Reshaping a minibinder against an RHS repeat protein

The surface that the binder covered was a sheet of beta strands and their connecting loops, where leucines, isoleucines and tyrosines lay among polar and charged side chains. It belonged to an RHS repeat domain-containing protein from Burkholderia gladioli. All structures and outcomes here were computed, and none was measured.

The target sequence: MGRDDLHREVKRTLSSRVVQSLMYDPAGRIERQSIQRDKAPAALNMRRYRYDAAGQLTQIEDSRKGATDYRYDPVGRLTHVSRTGCE

The starting minibinder, 94 residues long: MRREIARVERMIKTESPKAVAKALDRLAVKYPGSPAVRRLVLRAIEALAKREKAPVDADPEEGSYVLPADGYDIVFNFNLPLAIQIDILPVNEQ

In silico complex, binder last:
């Protein structure tokens, strides 16, 4: 977290019944995502995206599917995918 | 991967849209960034839409597709980090 507290939210209507909200961190990367019914007060599904210091995506936490972790070698190649607490 | 893709291609012909979407989601998570999985998902959207006679709400420039099928809205997102995201959302009938 930096001194900059800019957190932008972008909402998109994907269909007559489905709205997506994307929330970006101060670095401009997607940090959170929600999927909800149009005009509903609560999201049906939510995701959190986490990154390492090199900016590589290391985890997606999904409210329905659990967490997926990604690991990379020193040159940036994806070497391992694992699902924590997943079925 | 190739055997898993072939299995899902067979599922697209006969299985429910929900079952196909769950199988696609497992592949997308297991093989993030795979061009073969991306092509499979796009083919599946087209084939299911035709089979189900469903009007897909598509925005190819934004990489979003919503397939309304059999009591669900199935949301496909391609323009997100690394993995294709698939959401299977029950539709309230009233």
């Amino acid at each position: 977290m930096g001194r900059d507290d800019l957190h932008r939210e972008v909402k998109r209507t994907l269909s007559s019944r489905v709205v997506q909200s994307l929330m970006y961190d101060p670095a401009g990367r997607i940090e959170r995502q929600s999927i909800q019914r149009d005009k509903a007060p609560a999201a049906l599904n939510m995701r959190r995206y986490r990154y390492d210091a090199a900016g590589q995506l290391t985890q997606i936490e999904d409210s329905r599917k659990g967490a997926t972790d990604y690991r990379y070698d020193p040159v940036g190649r994806l070497t391992h995918v694992s699902r924590t607490g997943c079925e | 991967m190739r055997r898993e893709i072939a299995r899902v291609e067979r599922m697209i012909k006969t299985e429910s849209p929900k079952a196909v979407a769950k199988a696609l989601d497992r592949l997308a998570v297991k093989y993030p960034g795979s061009p073969a999985v991306r092509r499979l998902v796009l083919r599946a959207i087209e084939a299911l839409a035709k089979r189900e006679k469903a009007p897909v709400d598509a925005d190819p420039e934004e990489g979003s597709y919503v397939l309304p099928a059999d009591g669900y809205d199935i949301v496909f997102n391609f323009n997100l980090p690394l993995a294709i995201q698939i959401d299977i959302l029950p539709v309230n009938e009233q």

Each mutant was made from the best design so far and compared with it. Only the binder was mutated.

The first mutant had alanine in place of Asp73 and leucine in place of Asp87, and it was strongly disfavored by the calculation. Asp73, on the binder's third strand, had formed salt bridges with the target's Arg17 and Arg37, whereas alanine made no lasting contact. Asp87, on the fourth strand, had paired with target Arg47 and hydrogen-bonded to Asn45, while leucine only rested against Asn45. Losing charge pairs probably mattered, though the blame could not be apportioned.

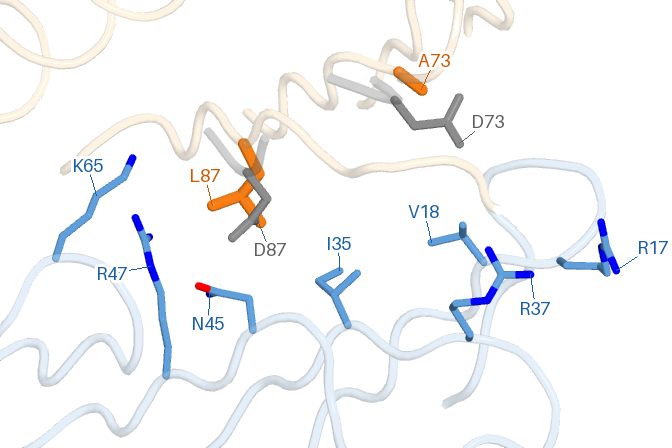
Alanine in place of Asp73 and leucine in place of Asp87, with old side chains gray, new ones orange, and target residues, including Arg17, Arg37 and Arg47, blue. These views use one predicted model apiece and draw its polar contacts as dashes; the description keeps to bonds found in a majority of the models.

Phenylalanine in place of Pro81, with glutamate in place of Ile86, was predicted to be very harmful. The loop proline had lain against the target's Ile30 and Tyr49, and Ile86, on the fourth strand, had made a backbone hydrogen bond to target Lys65. The mutant could not be placed reliably, leaving no new contacts to interpret.

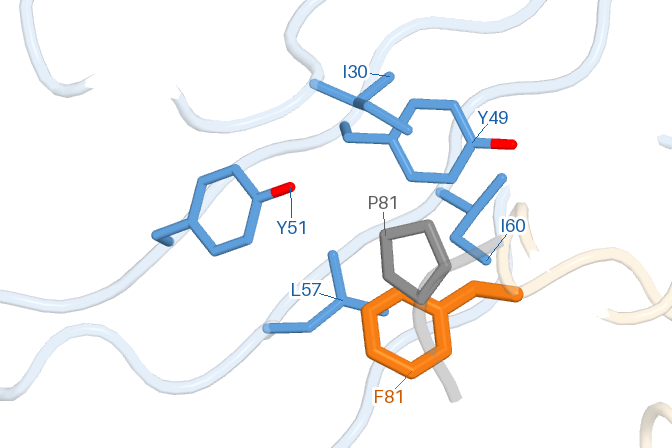
Phenylalanine in place of Pro81, overlaid on the earlier design's pose, near target Ile30 and Tyr49.

Next came aspartate in place of Asn77, again with glutamate in place of Ile86, and the pair underperformed in silico. Asn77, on the third strand, had only grazed the target, and aspartate gained a hydrogen bond to its Gln20. Glutamate added a backbone bond to target Arg47. However, the binder's Pro81 and Leu82 lost contact with target Tyr49 and Tyr70, respectively, which may have outweighed the new bonds.

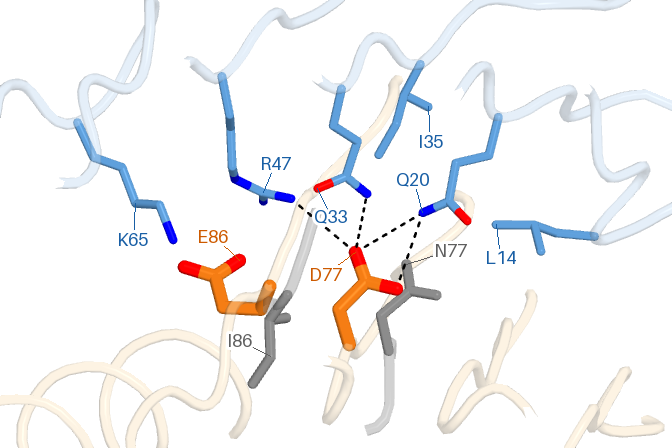
Aspartate in place of Asn77 and glutamate in place of Ile86, with target Gln20, Arg47 and Lys65.

Tyrosine in place of Asp57 and arginine in place of Glu62 were together expected to help, and both were kept. On the first strand, tyrosine touched target Ser15, as aspartate had. The loop glutamate had lain against target Arg12, and arginine reached Val10 and Leu22 as well. Its long chain may have buried enough nonpolar surface to offset the like charge of Arg12, although neither mutation was tested alone.

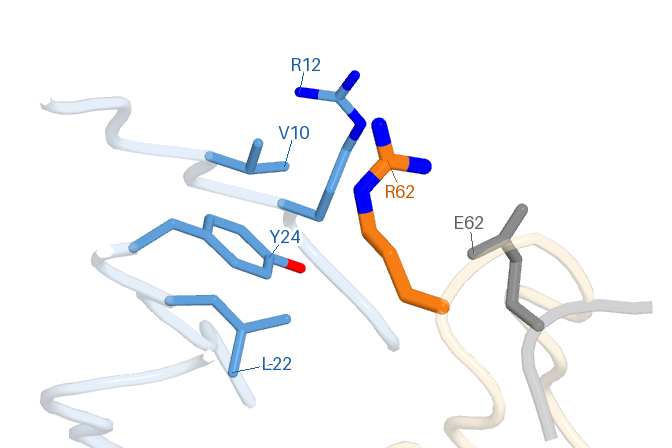
Arginine in place of Glu62, beside target Val10, Arg12 and Leu22.

With isoleucine in place of Val66 and aspartate in place of Gln85, the design was predicted to bind much more weakly. Isoleucine, on the second strand, kept contact with target Leu14 and Val18 and added Ser15. Aspartate, on the fourth, gained salt bridges to target Arg47 and Lys65. Meanwhile, bridges from the binder's Asp25 and Glu93 to target Arg83 and Arg64 disappeared, so local gains may have carried a cost elsewhere.

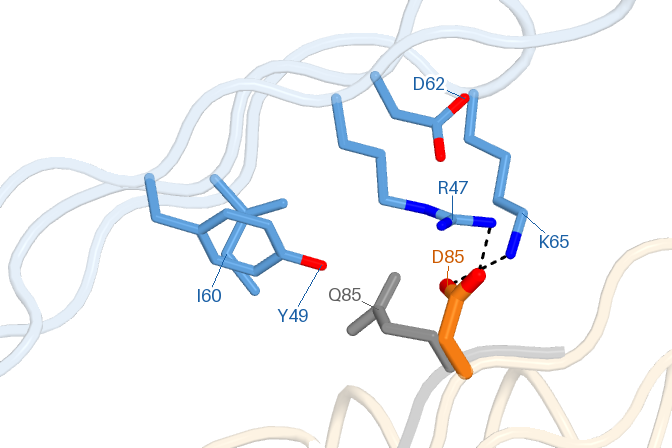
Aspartate in place of Gln85, near target Arg47, Asp62 and Lys65.

Glutamate in place of Ala6, with alanine in place of Pro32, outperformed the best design so far in silico and replaced it. Position 6, in the first helix, had no persistent target contact either way. The loop proline had pressed against target Leu78 and Val81, which alanine merely brushed. The contacts did not explain this gain.

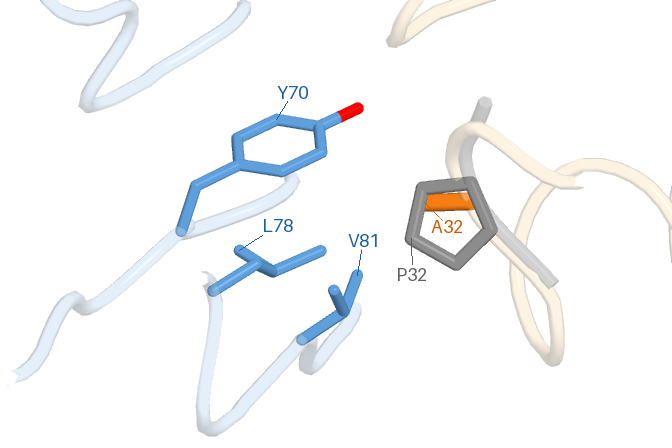
Alanine in place of Pro32, with target Tyr70, Leu78 and Val81.

Glutamate in place of Asp25 plus arginine in place of Asp73 was expected to hurt badly. In the second helix, glutamate preserved the salt bridges to target Lys65 and Arg83. Arginine lost those to target Arg17 and Arg37, and the binder shifted on the surface. Bringing a positive charge to that positive patch seemed the likelier cause.

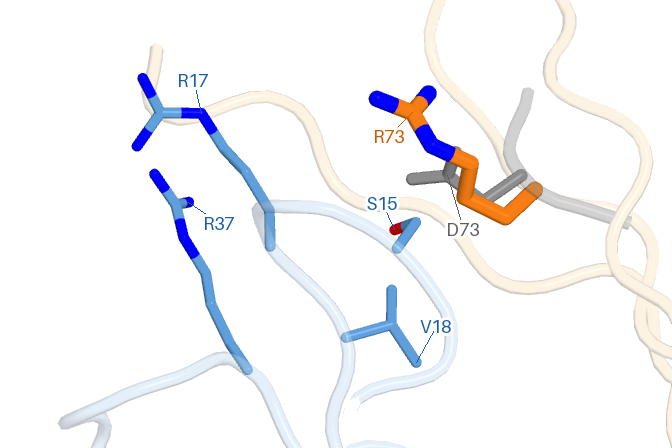
Arginine in place of Asp73, near target Arg17, Val18 and Arg37.

A single mutation, methionine in place of Val75, was disfavored by the calculation. This third-strand valine had touched target Ile35, and methionine also reached Leu14 and Gln20. Elsewhere, the binder's Leu82 traded target Leu57 for Leu78. The longer side chain may have disturbed how the binder sat.

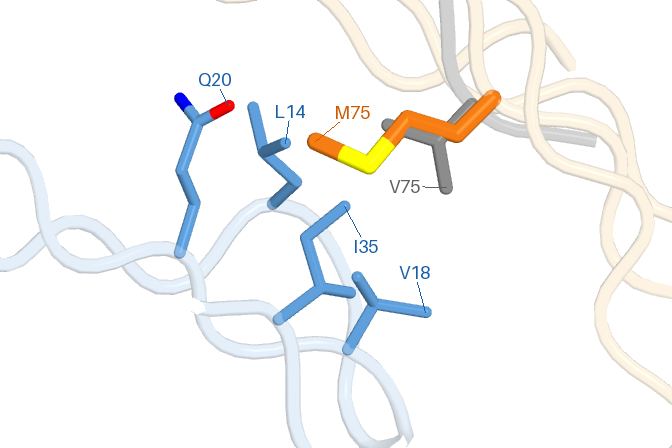
Methionine in place of Val75, among target Leu14, Gln20 and Ile35.

Tyrosine in place of Asp73, on its own, was predicted to be severely harmful. The ring kept the contact with target Val18 but could not form salt bridges with Arg17 and Arg37. With no second mutation involved, this was the clearest sign that the site favored a negative charge.

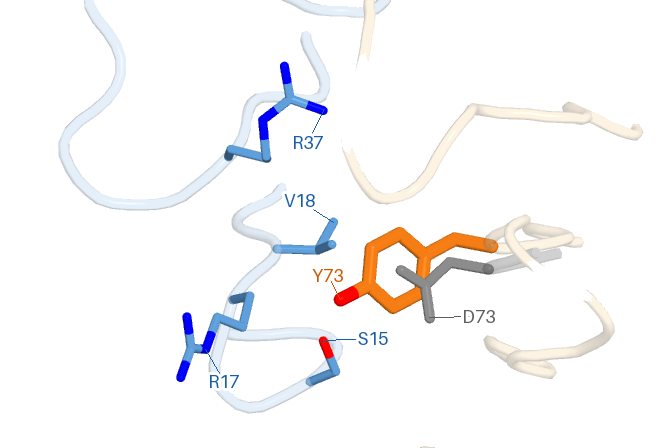
Tyrosine in place of Asp73, with target Arg17, Val18 and Arg37.

The mutant with serine in place of Asp25 and asparagine in place of Asp73 underperformed by a wide margin in silico. Serine gave up the bridges to target Lys65 and Arg83. Asparagine, shaped like aspartate but neutral, still touched target Val18 without pairing with the arginines. Shape alone appeared insufficient, though serine may have shared the blame.

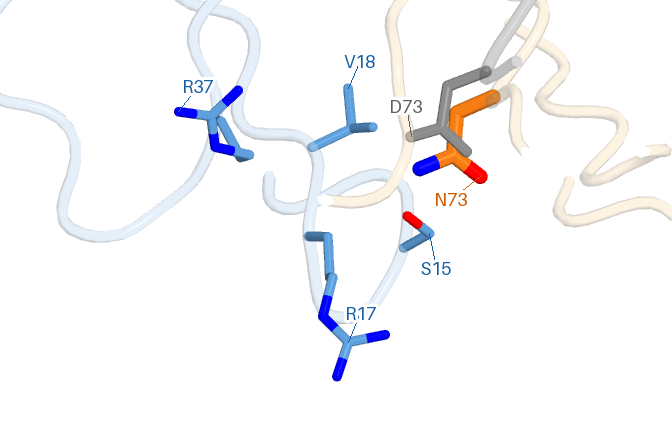
Asparagine in place of Asp73, beside target Arg17, Val18 and Arg37.

With phenylalanine in place of Leu89, the design was predicted to bind more tightly, and it became the best design so far. Just before this change, the fourth-strand leucine had rested only on target Leu44. The ring covered Ile35, Asn45 and Arg64 too, probably filling space that leucine had left open. Nearby, the binder's Asp87 exchanged its hydrogen bond to target Asn45 for a salt bridge to Lys65.

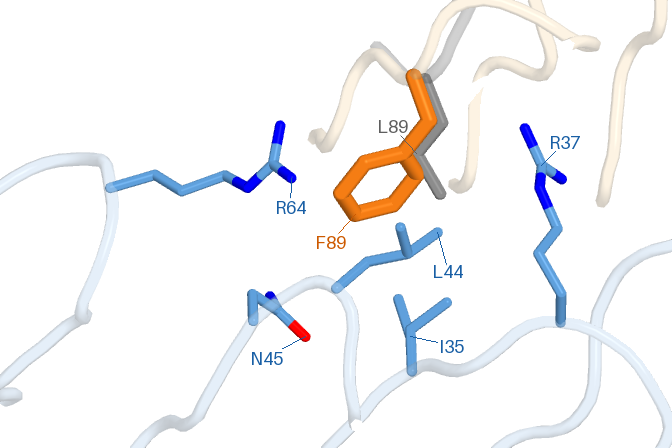
Phenylalanine in place of Leu89, among target Ile35, Leu44, Asn45 and Arg64.

Asparagine in place of Asp87 and glutamine in place of Glu93 were jointly expected to hurt. Asparagine swapped salt bridges with target Arg47 and Lys65 for hydrogen bonds to target Arg47 and Asp62. In the binder's tail, glutamine reduced a salt bridge with target Arg64 to a hydrogen bond. Neutral amides apparently served this basic region less well than acids.

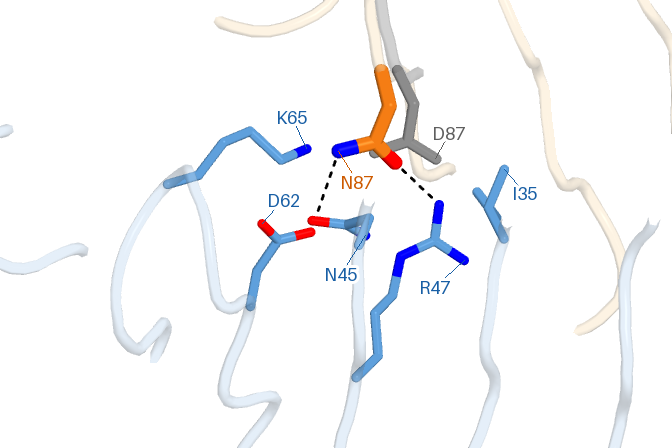
Asparagine in place of Asp87, near target Arg47, Asp62 and Lys65.

Isoleucine in place of Val29, with tyrosine in place of Val75, was predicted to be harmful. In the second helix, isoleucine met target Arg83 just as valine had. Tyrosine added contact with target Leu14 and hydrogen bonds to Gln20 and Gln33, but the binder's Asn77 lost target Gln20. As with methionine, the binder's Leu82 left target Leu57, again suggesting that position 75 had little room for bulk.

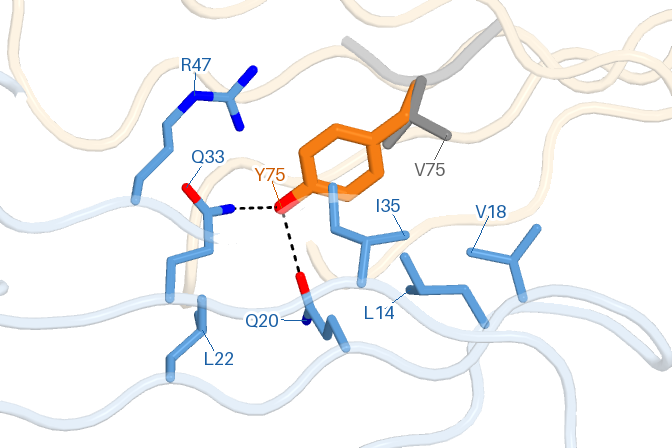
Tyrosine in place of Val75, with target Leu14, Gln20, Gln33 and Ile35.

Proline in place of Ala32, a reversion, came with glycine in place of Leu80, and the calculation disfavored the result. Proline settled against target Tyr70, Leu78 and Val81. The loop leucine had covered target Ile30 and Tyr49, whereas glycine scarcely reached Ile30. Lost hydrophobic contact was a plausible cause, but the proline could also have contributed.

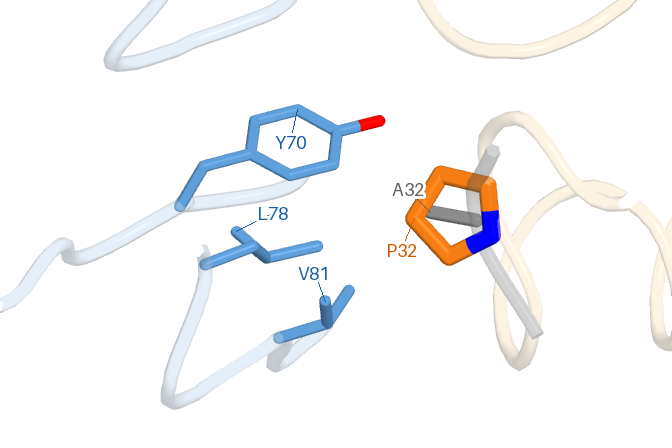
Proline in place of Ala32, beside target Tyr70, Leu78 and Val81.

Tryptophan in place of Asp25 and isoleucine in place of Leu80 were predicted to be harmless together, but brought no gain and were not kept. Isoleucine preserved the contacts with target Ile30 and Tyr49. Tryptophan lay against target Lys65 and Arg83, where packing on their long side chains perhaps made up for the lost salt bridges.

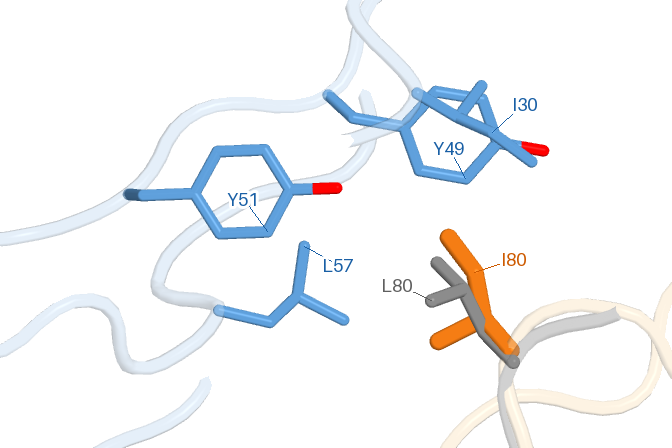
Isoleucine in place of Leu80, near target Ile30 and Tyr49.

Phenylalanine in place of Asp87, combined with serine in place of Phe89, was heavily disfavored by the calculation. These mutations removed both the charge that had paired with target Arg47 and Lys65 and the ring that had covered target Ile35 and Leu44. No trustworthy arrangement of the complex emerged, possibly because the fourth strand had lost too much support.

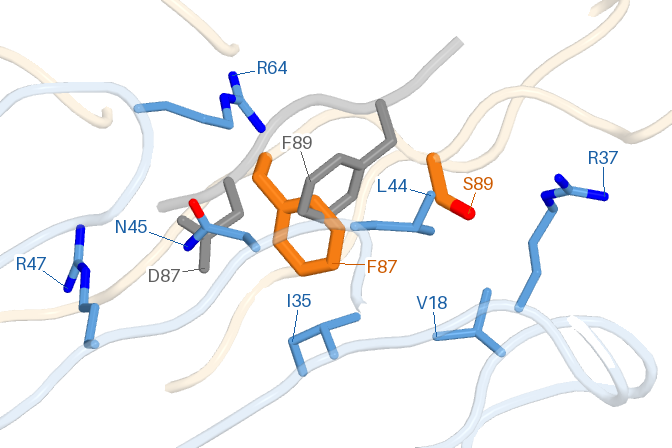
Phenylalanine in place of Asp87 and serine in place of Phe89, with target Ile35, Leu44 and Arg47.

The best design overall carried Glu6, Ala32, Tyr57, Arg62 and Phe89. It far outperformed the start in silico, and its interface was predicted with confidence.

Its sequence: MRREIERVERMIKTESPKAVAKALDRLAVKYAGSPAVRRLVLRAIEALAKREKAPVYADPERGSYVLPADGYDIVFNFNLPLAIQIDIFPVNEQ

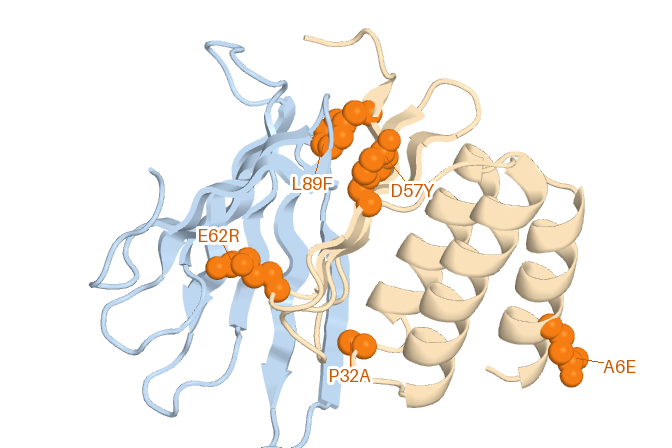
The whole final complex, with the target pale blue, the binder pale orange, and side chains that differ from the start as orange spheres.

Taken together, the predictions favored a binder that met this target's basic residues with acids and covered the nonpolar patches between them. The strongest case was Asp73, facing target Arg17 and Arg37. Asp87, facing target Arg47 and Lys65, appeared similar, although it was never changed alone. The calculations also preferred an aromatic ring at position 89, over target Ile35 and Leu44, and a compact valine at 75.

Paired mutations gave more tentative support to a branched hydrophobic side chain at binder position 80, against target Ile30 and Tyr49, and a long one at 62, reaching target Val10 and Leu22. Position 25 seemed to accept either an acid or a large ring. The changes to avoid, by these predictions, were removing the negative charge at 73 or 87, enlarging position 75, and adding local contacts at the expense of established ones elsewhere.